Sequence variants of a minibinder against a Chryseobacterium CdiI immunity protein domain-containing protein

The target is a CdiI immunity protein domain-containing protein from Chryseobacterium.

Target sequence: MSFEKDFPRLVQFFGAYFPDADFEDLTDEEIVSEYVSKHKKYDNYQKIIQLIKDIEKLINNIDYYWEEVGDEANRYFENSQDALKWLNMIKKELEK

Starting minibinder sequence: SINKDVSLYSEEEQELIADFLFQEIKFFFRQWRKVKRKASPGDKELQEELEIEKSIVKTAHEIFLKFTQGKLVNQ

Structure prediction before any mutation:
């Protein structure tokens, strides 16, 4: 079982949007905040809701997936608790 | 141009194009990171390589947004 097969939308979200943090020296919070702002402006809440649901499922299984999450997001996590904190930040930003 | 008019493509074609663009983003961002680790600010050749790879990622991401957000077909 692989993270990419189980969470394909999250793999795309992490891989496509988070490079701008590295390019522009932005925080991951700023990347997610910008995503939310754009989708609210275009009245496209469905994608935000689906990402939140995917993150909730991932969080419930984070001990199994945390290393692959780091690989797909190009982020370093020391352990599953570290990745959990990062995912909770993303969920909180998506919910705003 | 073709990249701006998502409505020319079926839902299946949009998904294939989005997946292709995602693989390009992933590949070139990882190349950018490899070059970034070894590129000093004064190395003009490596700095130009970084700008090329960054440009590819940003362009692919812009087009990817059109095919994944459903602007022209689903919204």
């Amino acid at each position: 079982m692989s993270f990419e097969k189980d969470f394909p939308r999250l793999v795309q979200f992490f891989g496509a949007y988070f490079p701008d943090a590295d390019f522009e020296d932005l925080t991951d919070e700023e990347i997610v905040s910008e995503y939310v702002s754009k989708h609210k402006k275009y009245d496209n809440y469905q994608k935000i809701i689906q990402l939140i649901k995917d993150i909730e499922k991932l969080i419930n299984n984070i001990d199994y997936y945390w290393e692959e999450v780091g690989d797909e997001a190009n982020r370093y996590f020391e352990n599953s608790q570290d990745a959990l904190k990062w995912l909770n930040m993303i969920k909180k930003e998506l919910e705003k | 141009s073709i990249n701006k008019d998502v409505s020319l493509y079926s839902e299946e074609e949009q998904e294939l194009i989005a997946d292709f663009l995602f693989q390009e983003i992933k590949f070139f961002f990882r190349q950018w990171r490899k070059v970034k680790r070894k590129a000093s600010p004064g190395d003009k050749e490596l700095q130009e390589e970084l700008e090329i790879e960054k440009s590819i990622v940003k362009t692919a991401h812009e087009i990817f947004l059109k095919f994944t957000q459903g602007k022209l077909v689903n919204q």

All structures, and the effect of every sequence change, are inferred from computational predictions rather than measured.

Trial 1 introduces p.Phe22Leu in helix 1 and p.Gln69Asp in helix 2, after which the binder is predicted to gain affinity over the starting design. Leu22 keeps the phenylalanine's contacts with target Gln12, Gly15 and Ala16, though not with Val11. Gln69 only grazes target Tyr17 and His39, whereas Asp69 hydrogen-bonds to His39 and forms a salt bridge with target Lys47. The new charge pair plausibly contributes, but neither replacement is tested alone. Both are carried into the parent, meaning the best design so far, against which the next trial is compared.

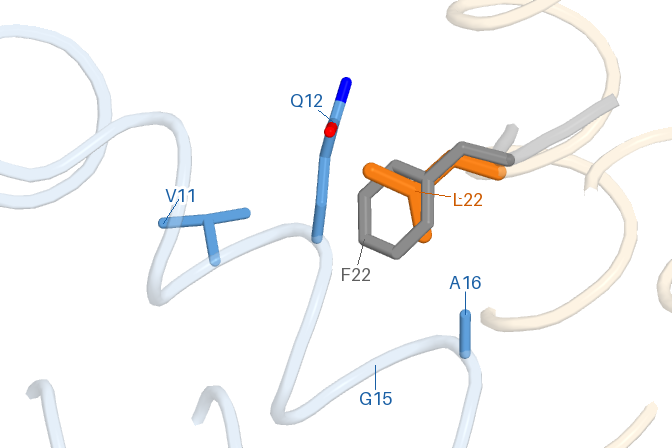
Binder p.Phe22Leu is shown with the old side chain in gray, the new one in orange, and target Val11, Gln12, Gly15 and Ala16 in blue. These views use one predicted model apiece and draw its polar contacts as dashes; the text goes by what most predictions agree on, which may be fewer bonds.

In trial 2, the mutant carrying p.Arg33Leu and p.Glu53Leu looks like an improvement in predicted binding. Leu33, in helix 1, rests against target Asn74 as the arginine does, while position 53 in helix 2 has no persistent target contact with either side chain. These contacts do not explain the gain. Both replacements join the parent.

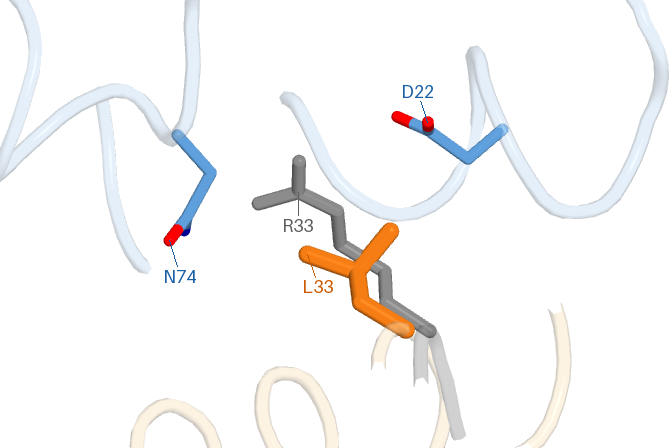
Binder p.Arg33Leu is shown beside target Asp22 and Asn74.

Binding after p.Arg30Asp and p.Lys54Thr, in trial 3, is predicted to be weaker. Arg30 in helix 1 hydrogen-bonds to target Asn74 and the backbone of target Asp71, and the shorter, acidic aspartate holds neither. In helix 2, Thr54 still touches target Phe23 but lacks the lysine's salt bridge to target Glu24. Binder Lys58 also loses its bridge to target Asp20. Removing positive charge opposite this acidic surface is a likely cost, and the parent is retained.

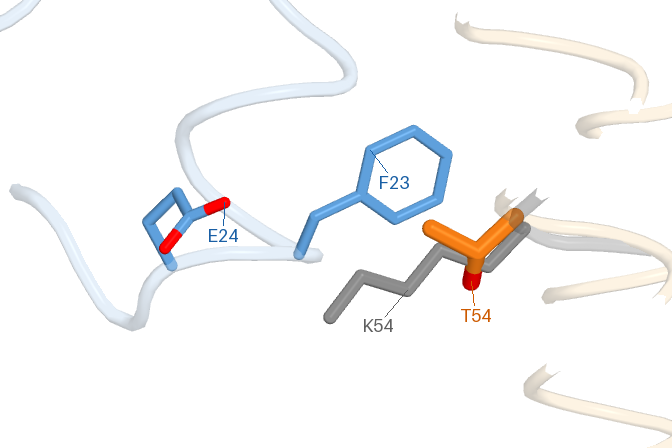
Binder p.Lys54Thr is shown beside target Phe23 and Glu24.

In trial 4, p.Leu22Gln is predicted to make the binder bind the target far worse. In the current parent, Leu22 lies against a helical patch formed by target Val11, Gln12, Gly15 and Ala16, of which glutamine touches only Gln12. A polar amide probably suits this largely nonpolar patch poorly, and a new salt bridge from binder Arg30 to target Asp71 does not compensate. Leu22 stays.

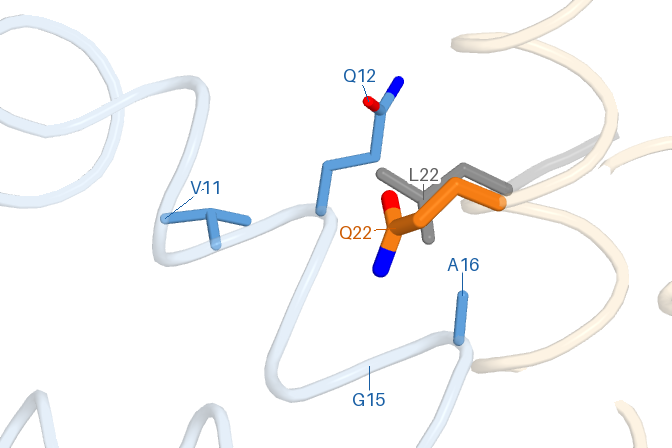
Binder p.Leu22Gln is shown with target Val11, Gln12, Gly15 and Ala16.

After p.His61Ile in helix 2, the binder of trial 5 is expected to gain affinity over the parent. His61 touches target Ala16 and hydrogen-bonds to its backbone, whereas isoleucine gives up that bond and packs against both Ala16 and target Pro19. A branched hydrocarbon may fit these nonpolar neighbours better. Elsewhere, binder Lys26 gains a salt bridge to target Glu4, binder Leu22 leaves target Ala16, and binder Lys58 loses its bridge to target Asp20. Ile61 is carried forward.

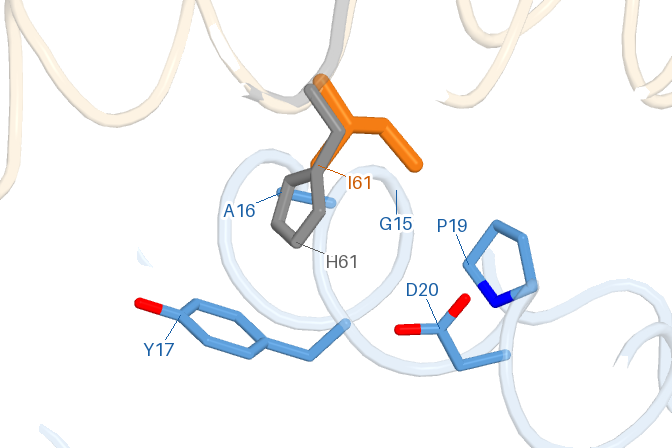
Binder p.His61Ile is shown among target Gly15, Ala16, Tyr17, Pro19 and Asp20.

The trial 6 mutant, with p.Arg37Ala and p.Lys54Met, looks like a large step backward in predicted binding. In the parent, Arg37 in helix 1 has no lasting target contact, while Lys54 lies against target Phe23 and pairs with target Glu24. The variant cannot be placed reliably on the target, so its contacts are unknown. Loss of the lysine's charge is a reasonable suspect, although this trial cannot separate the replacements. Neither is kept.

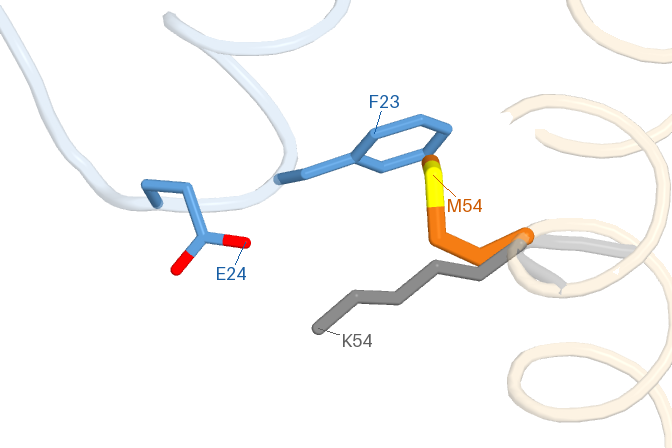
Binder p.Lys54Met is shown near target Phe23 and Glu24, with the variant laid onto the earlier design's pose.

Binding after p.Arg30Lys, in trial 7, is predicted to be about the same. Lysine reproduces the arginine's hydrogen bonds to target Asn74 and the backbone of target Asp71, suggesting that either long, positively charged donor can serve here. Binder Val73 picks up a contact with target Tyr42 without evident benefit, and the parent keeps Arg30.

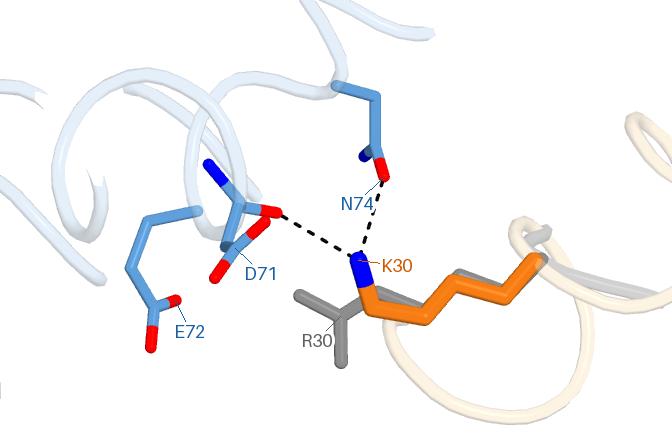
Binder p.Arg30Lys is shown with target Asp71, Glu72 and Asn74.

In trial 8, p.Phe29Asn and p.Leu72Phe together are predicted to weaken binding. Phe29 in helix 1 sits among target Pro19, Asp22, Phe23 and Asn74, while the smaller asparagine touches Pro19 and hydrogen-bonds to Asp22. The binder shifts, and its position 72 in helix 2 exchanges target His39 and Tyr42 for target Arg9, Gln12, Lys47 and Leu51. Binder Lys26 and Arg30 find new contacts around target Asn74, but Lys26 loses target Glu4, and binder Asp69 loses target Tyr17 and Lys47. The new contacts apparently do not repay those displaced, and the parent stands.

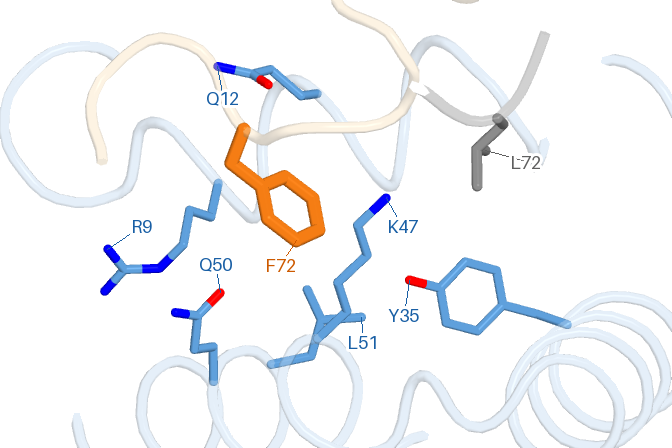
Binder p.Leu72Phe is shown with target Arg9, Gln12, Tyr35, Lys47, Gln50 and Leu51, with the old binder laid onto the new pose.

After p.Leu33Tyr and p.Gln75Tyr, in trial 9, the binder is expected to lose affinity relative to the parent. Tyr33 keeps the leucine's contact with target Asn74, hydrogen-bonds to its backbone, and also touches and hydrogen-bonds to target Asp22. In the binder's terminal loop, Tyr75 loses the glutamine's contact with target Tyr42. The contacts do not clearly account for the decline, which illustrates that added hydrogen bonds need not improve a design. Neither replacement is kept.

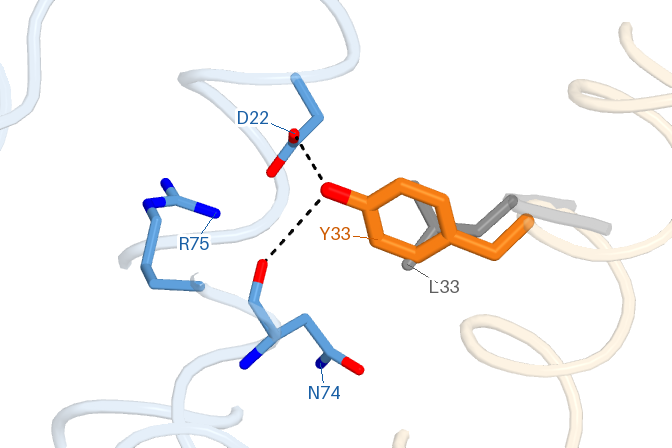
Binder p.Leu33Tyr is shown beside target Asp22, Asn74 and Arg75.

The p.Phe29Met mutant of trial 10 looks about level with the parent in predicted binding. Methionine preserves the packing against target Pro19, Asp22 and Phe23, although both it and binder Arg30 lose their links to target Asn74. A large, flexible nonpolar side chain seems able to stand in for the ring. The parent keeps Phe29.

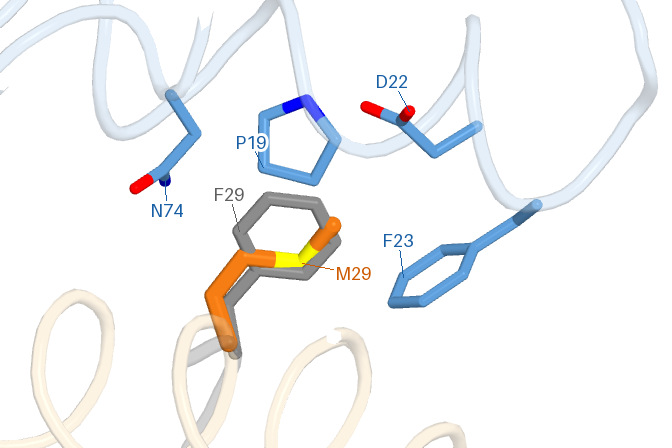
Binder p.Phe29Met is shown among target Pro19, Asp22, Phe23 and Asn74.

Binding after p.Lys54Met alone, in trial 11, is predicted to be far weaker. The binder adopts a different pose, in which Met54 has no stable target contact in place of the lysine's contacts with target Phe23 and Glu24. Methionine has similar length but no charge, so the charge pair may help orient helix 2. That is probably only part of the explanation, since the Thr54 variant of trial 3 also lacks the bridge and suffers less. This replacement could by itself account for trial 6, and it is discarded.

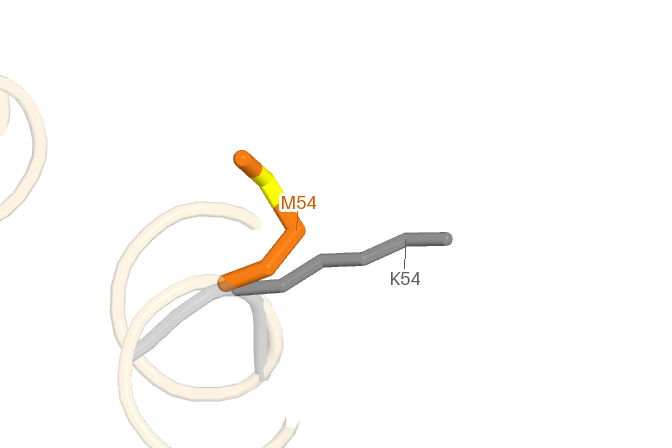
Binder p.Lys54Met is shown with the old binder laid onto the new pose and no target residue close enough to draw.

In trial 12, p.Lys71Arg is predicted to make little difference to binding. Neither side chain at this helix 2 position engages the target consistently, and the positive charge is conserved, which fits a neutral result. The parent is unchanged.

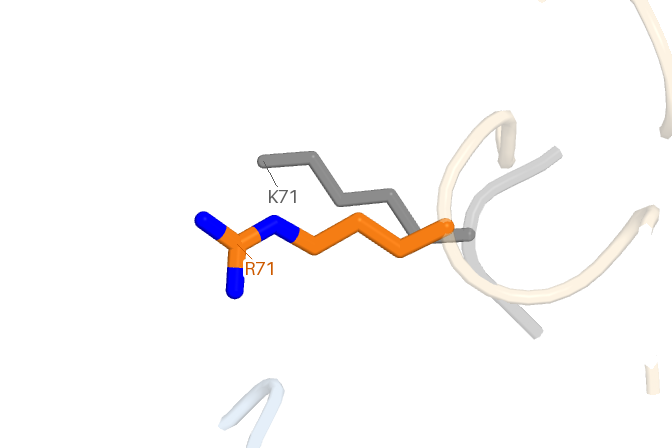
Binder p.Lys71Arg is shown with no target residue close enough to draw.

After p.Trp32Leu and p.Gln75Trp, in trial 13, the binder shows a computed loss in affinity. Trp32 in helix 1 spans target Asp22 and Phe23, whereas the smaller leucine reaches only Phe23, and Trp75 gives up the glutamine's contact with target Tyr42. Binder Arg30 loses its hydrogen bond to target Asn74, and binder Lys54 its bridge to target Glu24. New contacts from binder Lys26 to target Val11 and binder Lys36 to target Asp22 do not offset this. The broad ring at position 32 may support neighbouring interactions, though its effect is not isolated. The parent is retained.

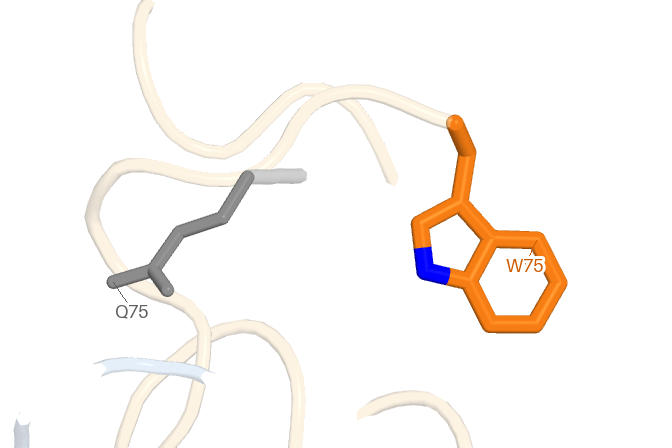
Binder p.Gln75Trp is shown with the old binder laid onto the new pose and no target residue near enough to draw.

The p.Lys58Glu mutant of trial 14 looks like a large setback in predicted binding. Lys58 in helix 2 lies against target Phe23 and forms a salt bridge with target Glu24. No dependable bound arrangement emerges for the variant, but the reversed charge would be expected to repel Glu24 and its acidic neighbours. Lys58 stays.

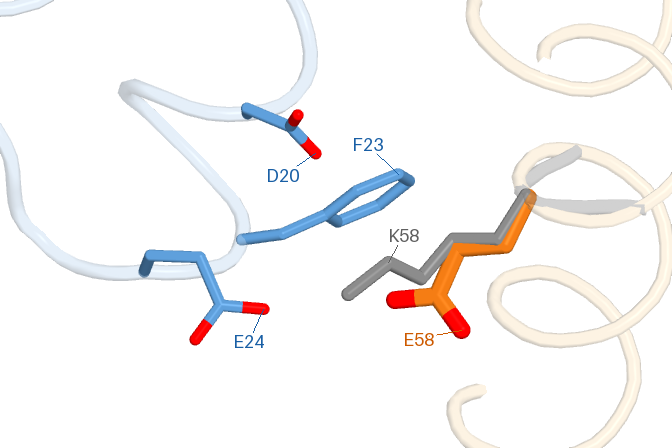
Binder p.Lys58Glu is shown near target Asp20, Phe23 and Glu24, with the variant laid onto the earlier design's pose.

Binding after p.Arg30His and p.Trp32Ile, in trial 15, is modelled as far weaker. Histidine, shorter than arginine and mostly neutral, loses the hydrogen bonds to target Asp71 and Asn74. Ile32 keeps target Phe23 but not Asp22, and the bridge from binder Lys54 to target Glu24 disappears, as in the Leu32 variant. Polar and packing losses may add up here, and neither replacement is kept.

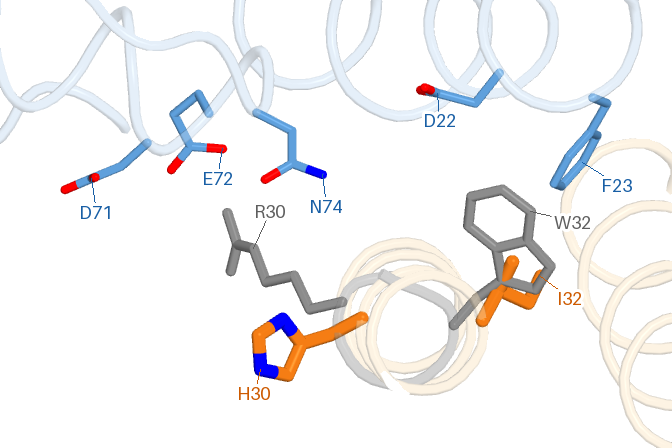
Binder p.Trp32Ile and p.Arg30His are shown with target Asp22, Phe23, Asp71, Glu72 and Asn74.

In trial 16, p.Phe29Asn alone is predicted to make the binder bind the target worse. Asparagine retains target Pro19 but loses Asp22, Phe23 and Asn74. As the binder shifts, its Lys26 trades target Glu4 for new interactions with target Asp71, Glu72 and Asn74, and its Asp69 loses a hydrogen bond to target Tyr17. Set beside the tolerated methionine, this suggests that position 29 needs nonpolar bulk. The parent stands.

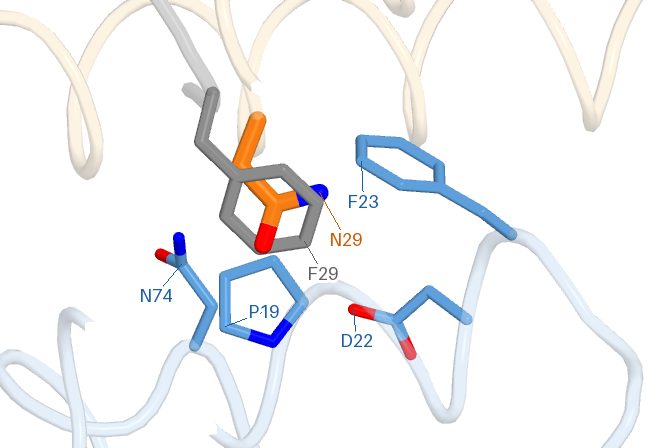
Binder p.Phe29Asn is shown among target Pro19, Asp22, Phe23 and Asn74.

After p.Leu72Ile and p.Gln75Phe, in trial 17, the binder is expected roughly to match the parent in affinity. Ile72 preserves the leucine's contacts with target His39 and Tyr42 and adds target Lys38, while Phe75 loses the glutamine's contact with Tyr42. Either the effects cancel or the terminal contact matters little. Neither replacement is carried forward.

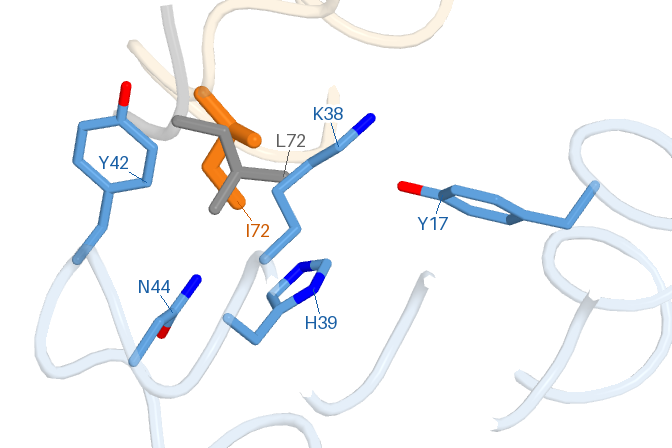
Binder p.Leu72Ile is shown with target Tyr17, Lys38, His39, Tyr42 and Asn44.

The trial 18 mutant, with p.Lys26Tyr and p.Asp69Ile, looks much poorer in predicted binding. In the parent, Lys26 in helix 1 forms salt bridges with target Glu4 and Glu72, while Asp69 hydrogen-bonds to target Tyr17 and pairs with target Lys47. Neither uncharged substitute maintains a target contact, and the binder docks differently. These charge pairs probably help position the helices, although their separate shares are unknown. The parent is retained.

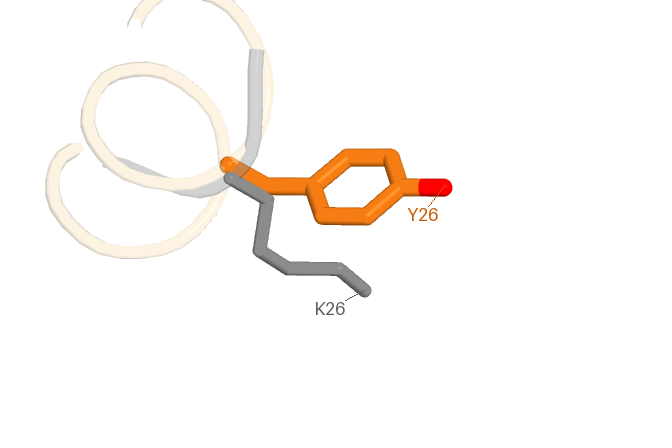
Binder p.Lys26Tyr is shown with the old binder laid onto the new pose and no target residue close enough to draw.

Binding after p.Phe29Leu and p.Leu65Phe, in trial 19, is predicted to be weaker. Leu29 keeps target Pro19, Phe23 and Asn74 but loses Asp22, while Phe65 in helix 2 adds target Ala16 to the leucine's contact with target Tyr17. The binder shifts, and its Lys26 and Arg30 both pair with target Asp71. Meanwhile, binder Lys26, Ile61 and Asp69 lose their links to target Glu4, Ala16 and Tyr17, respectively. Reduced bulk at position 29 or crowding at position 65 could be responsible, and neither replacement is kept.

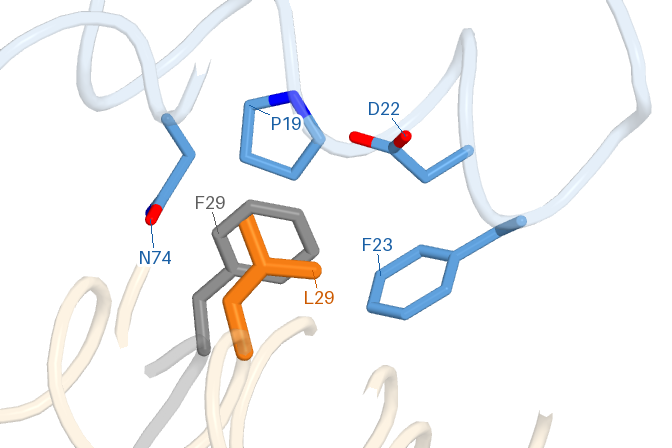
Binder p.Phe29Leu is shown among target Pro19, Asp22, Phe23 and Asn74.

The best design overall is the parent established in trial 5, carrying p.Phe22Leu, p.Arg33Leu, p.Glu53Leu, p.His61Ile and p.Gln69Asp. It is predicted to bind far better than the starting design, and its interface is modelled with confidence.

Final minibinder sequence: SINKDVSLYSEEEQELIADFLLQEIKFFFRQWLKVKRKASPGDKELQEELEILKSIVKTAIEIFLKFTDGKLVNQ

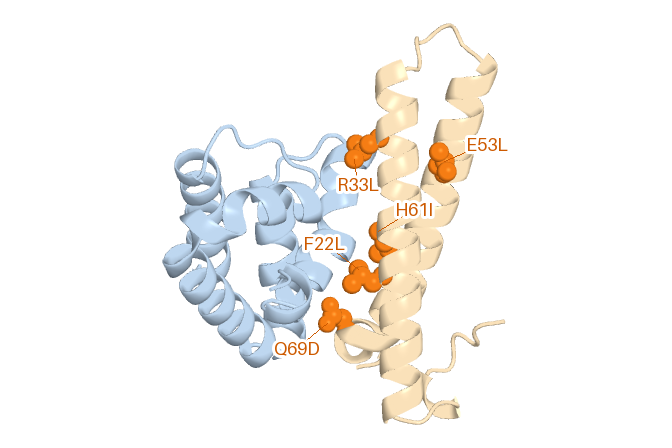
The whole final complex is shown with the target in pale blue, the binder in pale orange, and side chains that differ from the start as orange spheres.

The predictions favor a binder that combines complementary charges with well-fitted nonpolar packing. Binder Lys54 and Lys58 both lie against target Phe23 and pair with target Glu24, and binder Lys26 pairs with target Glu4 and Glu72. Arginine or lysine at binder position 30 supplies hydrogen bonds to the target's Asp71 backbone and Asn74, while aspartate at binder position 69 meets target Tyr17 and Lys47.

For packing, the favored binder has leucine at position 22 near target Gln12, isoleucine at 61 against target Ala16 and Pro19, and phenylalanine or methionine at 29 against target Pro19, Asp22 and Phe23. Paired replacements give less direct support for tryptophan at binder position 32, leucine at 33 and 65, and leucine or isoleucine at 72. The predictions disfavor removing or reversing the interface charge pairs, placing polar amides at 22 or 29, and combinations that shrink Trp32 or put aromatic rings at 33, 65 or 72, even when they bring new contacts.